Interviewer: The target is a DUF3203 domain-containing protein from Pseudomonas: MALWKIVFSRHNNTDVLMLDADSAPDVEQASKALLAHARVHFERQEADIDAQPEQTPAVRLAECYGITLTGIARSE

The starting nanobody, numbered sequentially, is: QLQLVESGGGLVQAGGSLRLSCTASGSTHRMGWFRQGPGKEREFVAYISVGIGYTYYADSVKGRFTISRDNAKNTLYLQMNSLKSEDTAVYYCAASDPGYVKFQVWGKGTRVTVSS

The two are predicted to dock like this:
């Protein structure tokens, strides 16, 4: 197990979610982890225009929370 | 304060094409286009989520209009093809600030007239 930094942008700030994983998470895995984190820690926003219901985790982050995944790095 | 400046409006014959531009003075999360026709309520046209490039279109413009963005110039485009008289409107650029999904900032608009 290694510790990974999932780097994201929110409100013009850069922030980090720490994730334990055996290997480097890909964008989908990182986005899923970040989405699960956002559902607990951030408020879902009301959008002006409803997007289609089938969305990737990265699209859900952007459309519901205003969050963009910007990087994945090993913590060490 | 984020500012939006539209350009590219004009007079065009039905079936023609026109390209609108909108330059933002700062960072945005979403950018999009709305329009208001004579005697009508303002209606949604298209938007893009800047960071991930996700796009969404109103049904009335799908297949005819294409939204795109030049990140280096901080500029949003709307390519309008197969124009119809019902596309006549003032077109407004709109944007959300970073971290927000609602459109909060609006341009002054650019007029598009489609002659039949």
């Amino acid at each position: 197990m290694a510790l990974w930094k999932i780097v994201f942008s929110r409100h013009n700030n850069t922030d980090v979610l720490m994730l334990d994983a055996d290997s480097a998470p890909d964008v989908e895995q990182a986005s899923k982890a970040l989405l699960a984190h956002a559902r607990v820690h951030f408020e879902r926003q009301e959008a002006d225009i409803d997007a289609q219901p089938e969305q990737t985790p990265a699209v859900r982050l952007a459309e519901c929370y205003g969050i963009t995944l910007t990087g994945i790095a090993r913590s060490e | 304060q984020l500012q939006l400046v539209e350009s590219g409006g004009g007079l065009v014959q039905a079936g023609g094409s026109l390209r609108l531009s909108c330059t933002a003075s700062g960072s945005t999360h979403r950018m999009g286009w709305f329009r208001q026709g004579p005697g009508k309520e303002r209606e949604f046209v298209a938007y893009i989520s800047v960071g991930i490039g996700y796009t969404y279109y109103a049904d009335s413009v799908k297949g005819r209009f294409t939204i795109s963005r030049d990140n280096a110039k901080n500029t949003l485009y709307l390519q309008m093809n197969s124009l119809k008289s019902e596309d006549t409107a003032v077109y407004y650029c709109a944007a959300s600030d970073p971290g927000y999904v609602k459109f909060q900032v609006w341009g002054k608009g650019t007029r598009v007239t489609v002659s039949s």

Designer: Every structure and binding effect here is computed, not measured.

Interviewer: Binder Pro98 touches target His11 and Asn12, and its backbone hydrogen-bonds to His11. How does Pro98Ile alter the interaction?

Designer: The predicted interaction is greatly diminished, with no reliable pose. Proline's ring may hold this loop in shape. The starting design remains the incumbent.

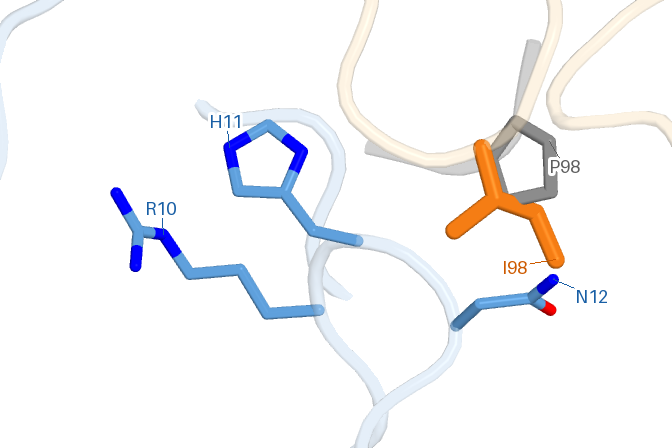
Pro98Ile overlaid on the incumbent's pose, old side chain gray and new orange, with target Arg10, His11 and Asn12 in blue. Throughout, dashed lines are the polar contacts of just the one model drawn; the description keeps to bonds found in a majority of the models.

Interviewer: Binder Tyr47 lies against target Ile49 and Glu63, hydrogen-bonding to the latter. Is Tyr47Asn likely to reinforce the interaction?

Designer: No, it is predicted to undermine it severely. No convincing complex emerges, perhaps because asparagine cannot match tyrosine's reach or nonpolar surface.

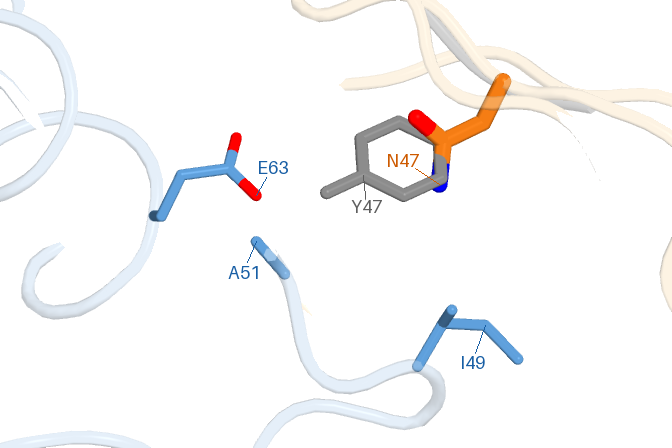
Tyr47Asn overlaid on the incumbent's pose, near target Ile49 and Glu63.

Interviewer: Binder His29 touches target Ala62 and Gly66, hydrogen-bonding to Ala62's backbone, while binder Tyr100 meets target His11. Does the His29Leu, Tyr100Thr variant hold on as well?

Designer: No, it is modelled to hold far less well, and its placement is uncertain. Either lost ring could be responsible.

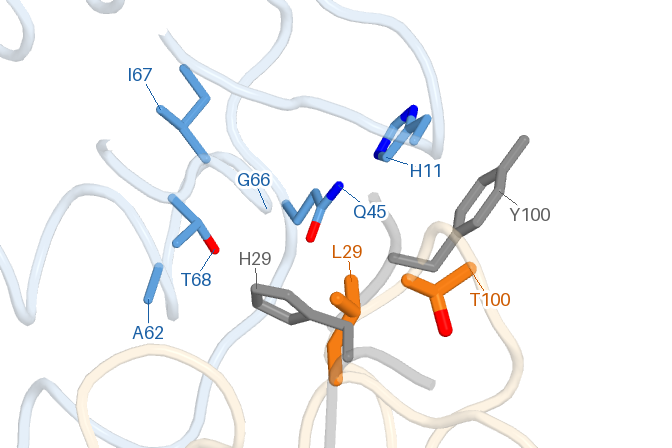
His29Leu and Tyr100Thr, with target His11, Ala62 and Gly66.

Interviewer: Binder Arg30 forms a salt bridge with target Glu63, and binder Pro98 meets target His11 and Asn12. What do Arg30Val and Pro98Asn together do to affinity?

Designer: Predicted affinity falls sharply, without a dependable pose. Losing the charge pair, loosening the loop, or both might explain it.

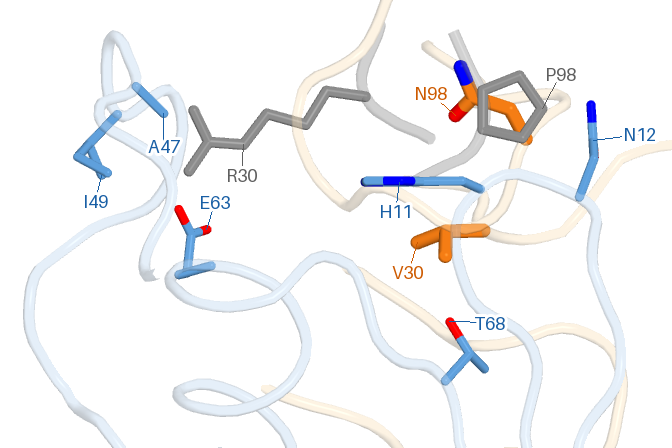
Arg30Val and Pro98Asn, with target His11, Asn12 and Glu63.

Interviewer: How does Tyr47Glu, replacing the ring against target Ile49 and Glu63, alter the interaction?

Designer: The computed interaction is much diminished, and the binder finds no clear position. The ring's packing is presumably lost, and the new negative charge may repel target Glu63.

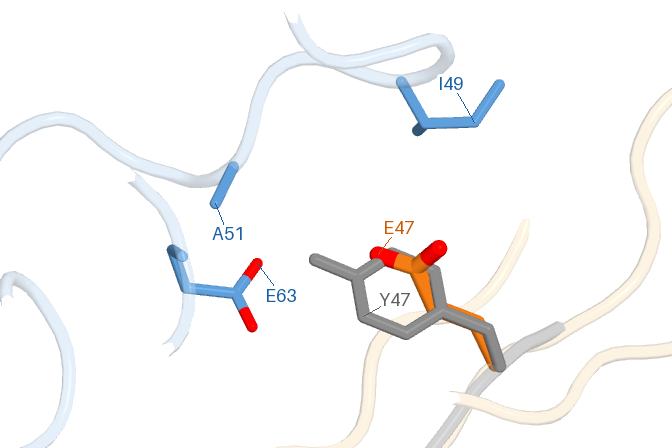
Tyr47Glu overlaid on the incumbent's pose, near target Ile49 and Glu63.

Interviewer: Binder Lys102 rests against target Glu46 and Asp48. Is Lys102Pro likely to reinforce binding?

Designer: No, binding is expected to suffer badly, with no trustworthy pose. Proline removes a positive charge beside two acids and may distort the neighbouring backbone, which hydrogen-bonds to the target.

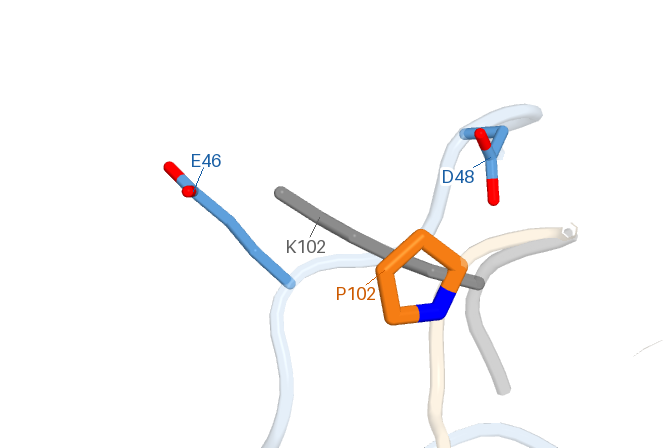
Lys102Pro overlaid on the incumbent's pose, near target Glu46 and Asp48.

Interviewer: Binder His29 meets target Ala62 and Gly66, and binder Gly51 grazes target Thr68. With His29Phe and Gly51Ala, does the binder hold on as well?

Designer: No, its predicted hold is weaker. Phenylalanine keeps the packing but loses the hydrogen bond to target Ala62, while alanine still just brushes Thr68. Binder Pro98 also loses its bond to target His11. Histidine's polar ring may matter, though neither mutation is isolated.

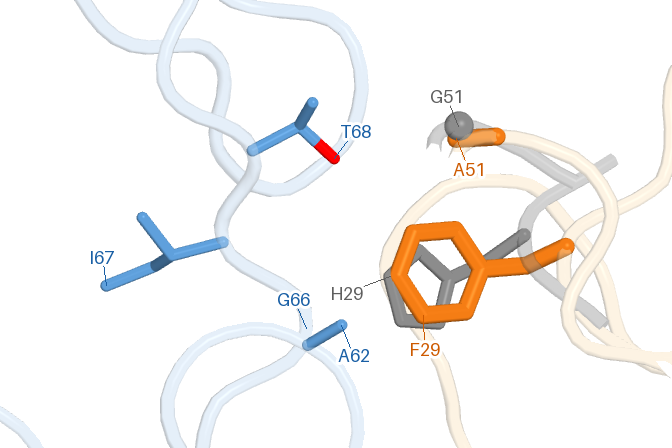
His29Phe and Gly51Ala, with target Ala62, Gly66 and Thr68.

Interviewer: Binder Tyr56 leans on target Ile49 and Gln52. How does Tyr56Arg alter the interaction?

Designer: The predicted interaction is enhanced, and this variant becomes the incumbent. Arginine hydrogen-bonds to target Asp50's backbone and touches Ala51 and Gln52. Binder Arg30 and Tyr54 gain hydrogen bonds to the backbones of target Ile49 and Gln52, respectively, and binder Phe34 now meets Ile49. A flexible, positive hydrogen-bond donor seems to suit this acidic loop.

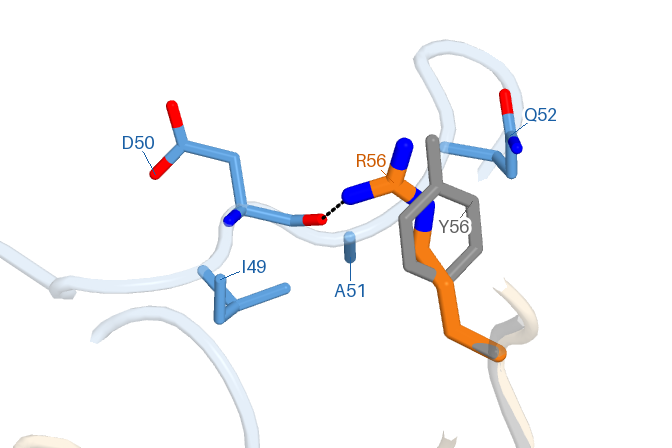
Tyr56Arg, with target Ile49, Asp50, Ala51 and Gln52.

Interviewer: Binder Ile52 sits against Val59 and Ala62 on the target's helix. Is Ile52Phe likely to reinforce the interaction?

Designer: No, it is predicted to undermine it. Phenylalanine meets target Ala58 instead, and contacts shift along both target loops. The ring is probably too bulky for isoleucine's spot.

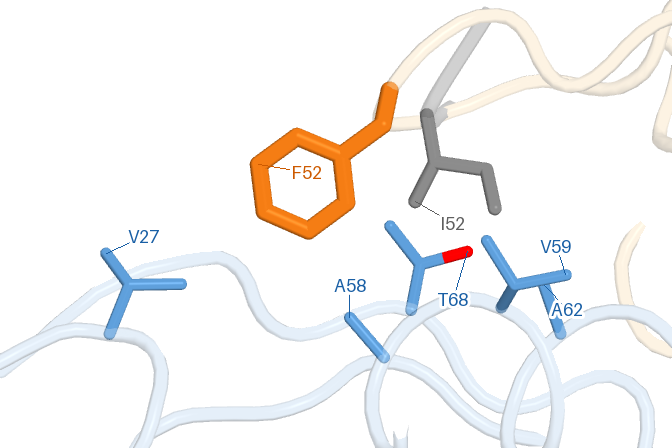
Ile52Phe, with target Ala58, Val59 and Ala62.

Interviewer: Tyr47Asp replaces the tyrosine contacting target Ile49 and Glu63. Does that variant hold on as well?

Designer: No, its modelled hold is far weaker, with no credible arrangement. Neutral asparagine also fares badly, so losing tyrosine probably matters beyond any charge repulsion.

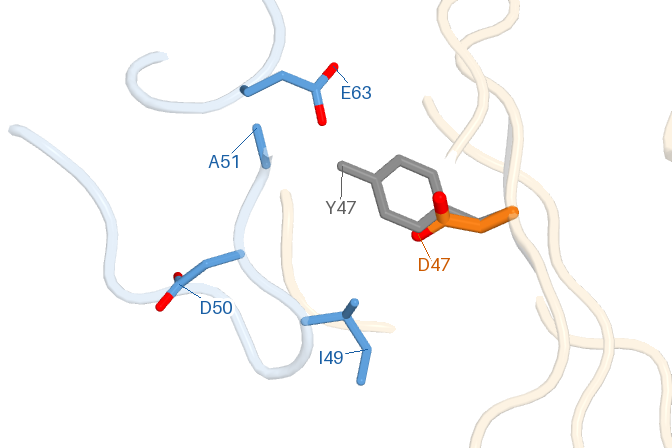
Tyr47Asp overlaid on the incumbent's pose, near target Ile49 and Glu63.

Interviewer: Binder Arg30 pairs with target Glu63 and bonds to target Ile49's backbone. Binder Ser49 hydrogen-bonds to that same glutamate. How do Arg30His and Ser49Gln affect affinity?

Designer: Computed affinity drops steeply, leaving the pose unresolved. Histidine is shorter than arginine and mostly neutral, and glutamine may crowd the site, but their effects cannot be separated.

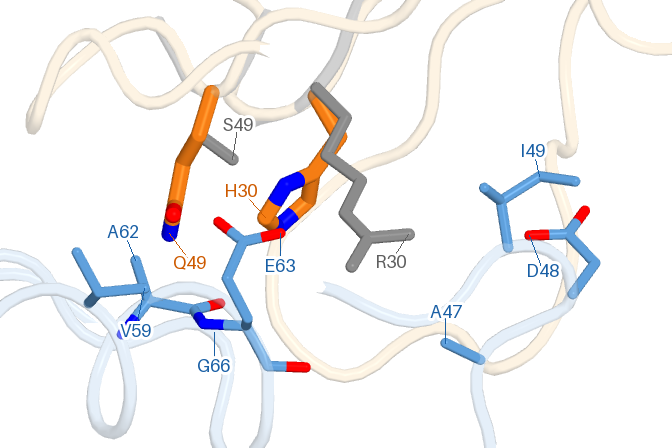
Arg30His and Ser49Gln overlaid on the incumbent's pose, near target Asp48, Ile49 and Glu63.

Interviewer: How does Pro98Asp, replacing the proline against target His11 and Asn12, alter the interaction?

Designer: The predicted interaction is diminished. Aspartate still touches target Asn12 and hydrogen-bonds to its backbone and to target Ser9. However, it loses His11, and binder Phe34 leaves target Ile49. The new bonds may only partly compensate for proline's shape.

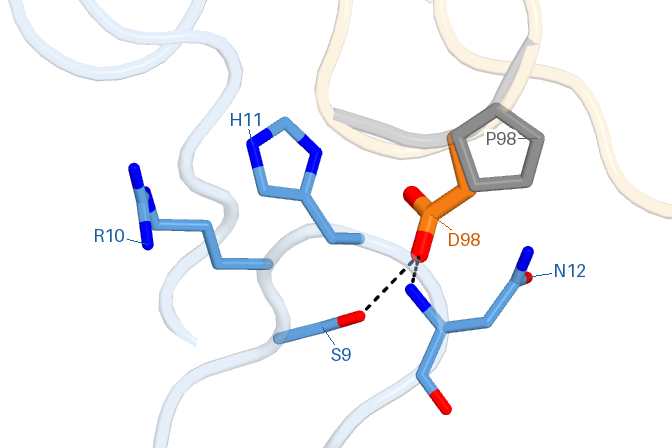
Pro98Asp, with target Ser9, His11 and Asn12.

Interviewer: Binder Tyr54 touches target Ala51, Val59 and Glu63 and hydrogen-bonds to Gln52's backbone. Is Tyr54Phe likely to reinforce binding?

Designer: No, binding is expected to weaken. The ring keeps target Val59 and Glu63, but the hydrogen bond goes, and both it and binder Arg56 lose target Ala51. The hydroxyl probably helps secure that loop.

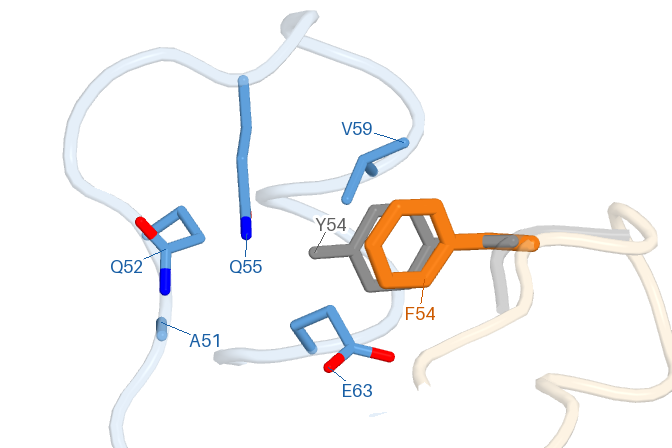
Tyr54Phe, with target Ala51, Gln52, Val59 and Glu63.

Interviewer: In the incumbent, binder Lys102 contacts target Asp48. Does the Lys102Ala variant hold on as well?

Designer: No, it is predicted to hold far less well. Alanine scarcely reaches Asp48. Binder Gly99 gains a backbone bond to target His11, but binder Arg30 and Tyr54 lose their bonds to the target backbone, and Tyr54 leaves target Ala51. Lysine's length or charge may help position the acidic loop.

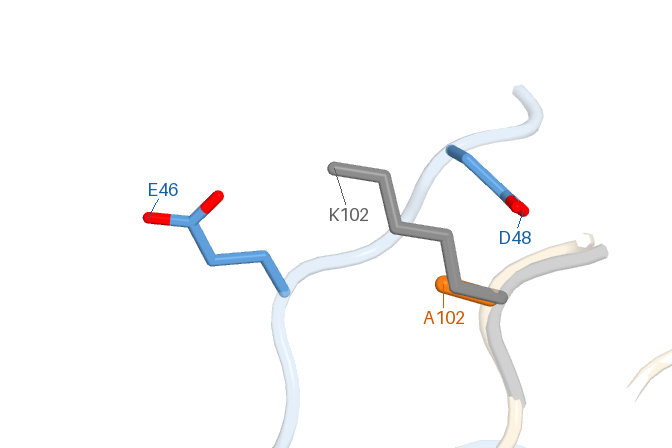
Lys102Ala, with target Glu46 and Asp48.

Interviewer: Binder Ser49 hydrogen-bonds to target Glu63, while binder Gln104 has no lasting target contact. How do Ser49Asn and Gln104Ser affect affinity?

Designer: Predicted affinity increases, and both join Tyr56Arg in the incumbent. Asparagine keeps the Glu63 bond, and binder Ser104 has no consistent partner. Target Asp48 gains a salt bridge with binder Arg30 and loses contact with binder Lys102. That bridge may explain the gain, but neither mutation can take sole credit.

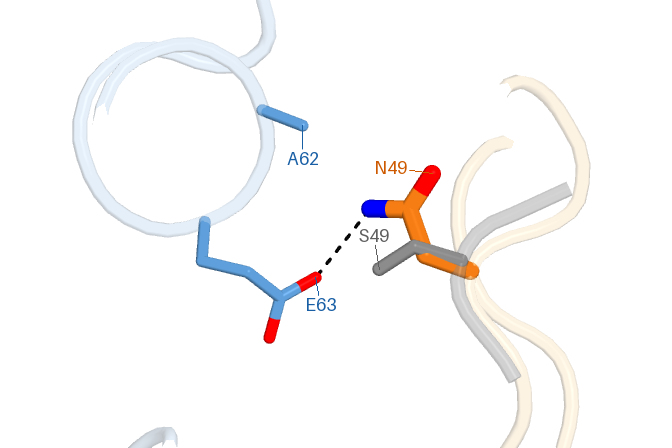
Ser49Asn, with target Ala62 and Glu63.

Interviewer: Binder Tyr54 contacts target Ala51, Gln52, Val59 and Glu63, and binder Gly99's backbone bonds to target Gln45. How do Tyr54Ile and Gly99Leu alter the interaction?

Designer: The modelled interaction is greatly diminished, with no well-defined pose. Losing tyrosine's ring and hydroxyl, crowding the loop with leucine, or both could be the cause.

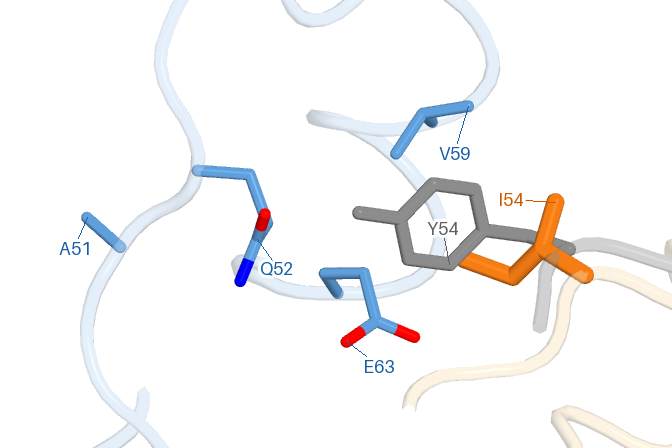
Tyr54Ile, with target Ala51, Gln52, Val59 and Glu63.

Interviewer: Which design is best overall?

Designer: The one carrying Ser49Asn, Tyr56Arg and Gln104Ser. It is predicted to bind far better than the start, with moderate confidence in its interface: QLQLVESGGGLVQAGGSLRLSCTASGSTHRMGWFRQGPGKEREFVAYINVGIGYTRYADSVKGRFTISRDNAKNTLYLQMNSLKSEDTAVYYCAASDPGYVKFSVWGKGTRVTVSS

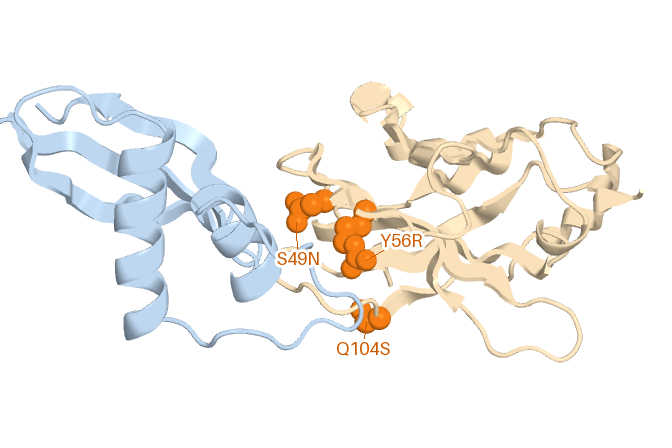
The final complex, target pale blue and binder pale orange, with mutated side chains as orange spheres.

Interviewer: What does this target want from a binder?

Designer: The predictions favor positive charge and hydrogen-bond donors around target Glu63 and the acidic loop containing Asp48. On the binder, that means Arg30, Tyr47 and Arg56, plus Asn49, introduced alongside Ser104. They also favor binder Phe34, Phe44 and Tyr47 around target Ile49, and binder Ile52, His29 and hydroxyl-bearing Tyr54 against the helix. The binder's loop from Pro98 to Phe103 supplies packing and backbone hydrogen bonds, and fares best with its proline intact. Binder Lys102 seems worth keeping, although it ends without a direct contact.

They disfavor small polar or acidic residues at binder position 47, a bulky ring at 52, losing the hydroxyl at 54, and proline or alanine at 102. Cautions about positions 29, 30, 99 and 100 are less certain, because they rest on paired mutations.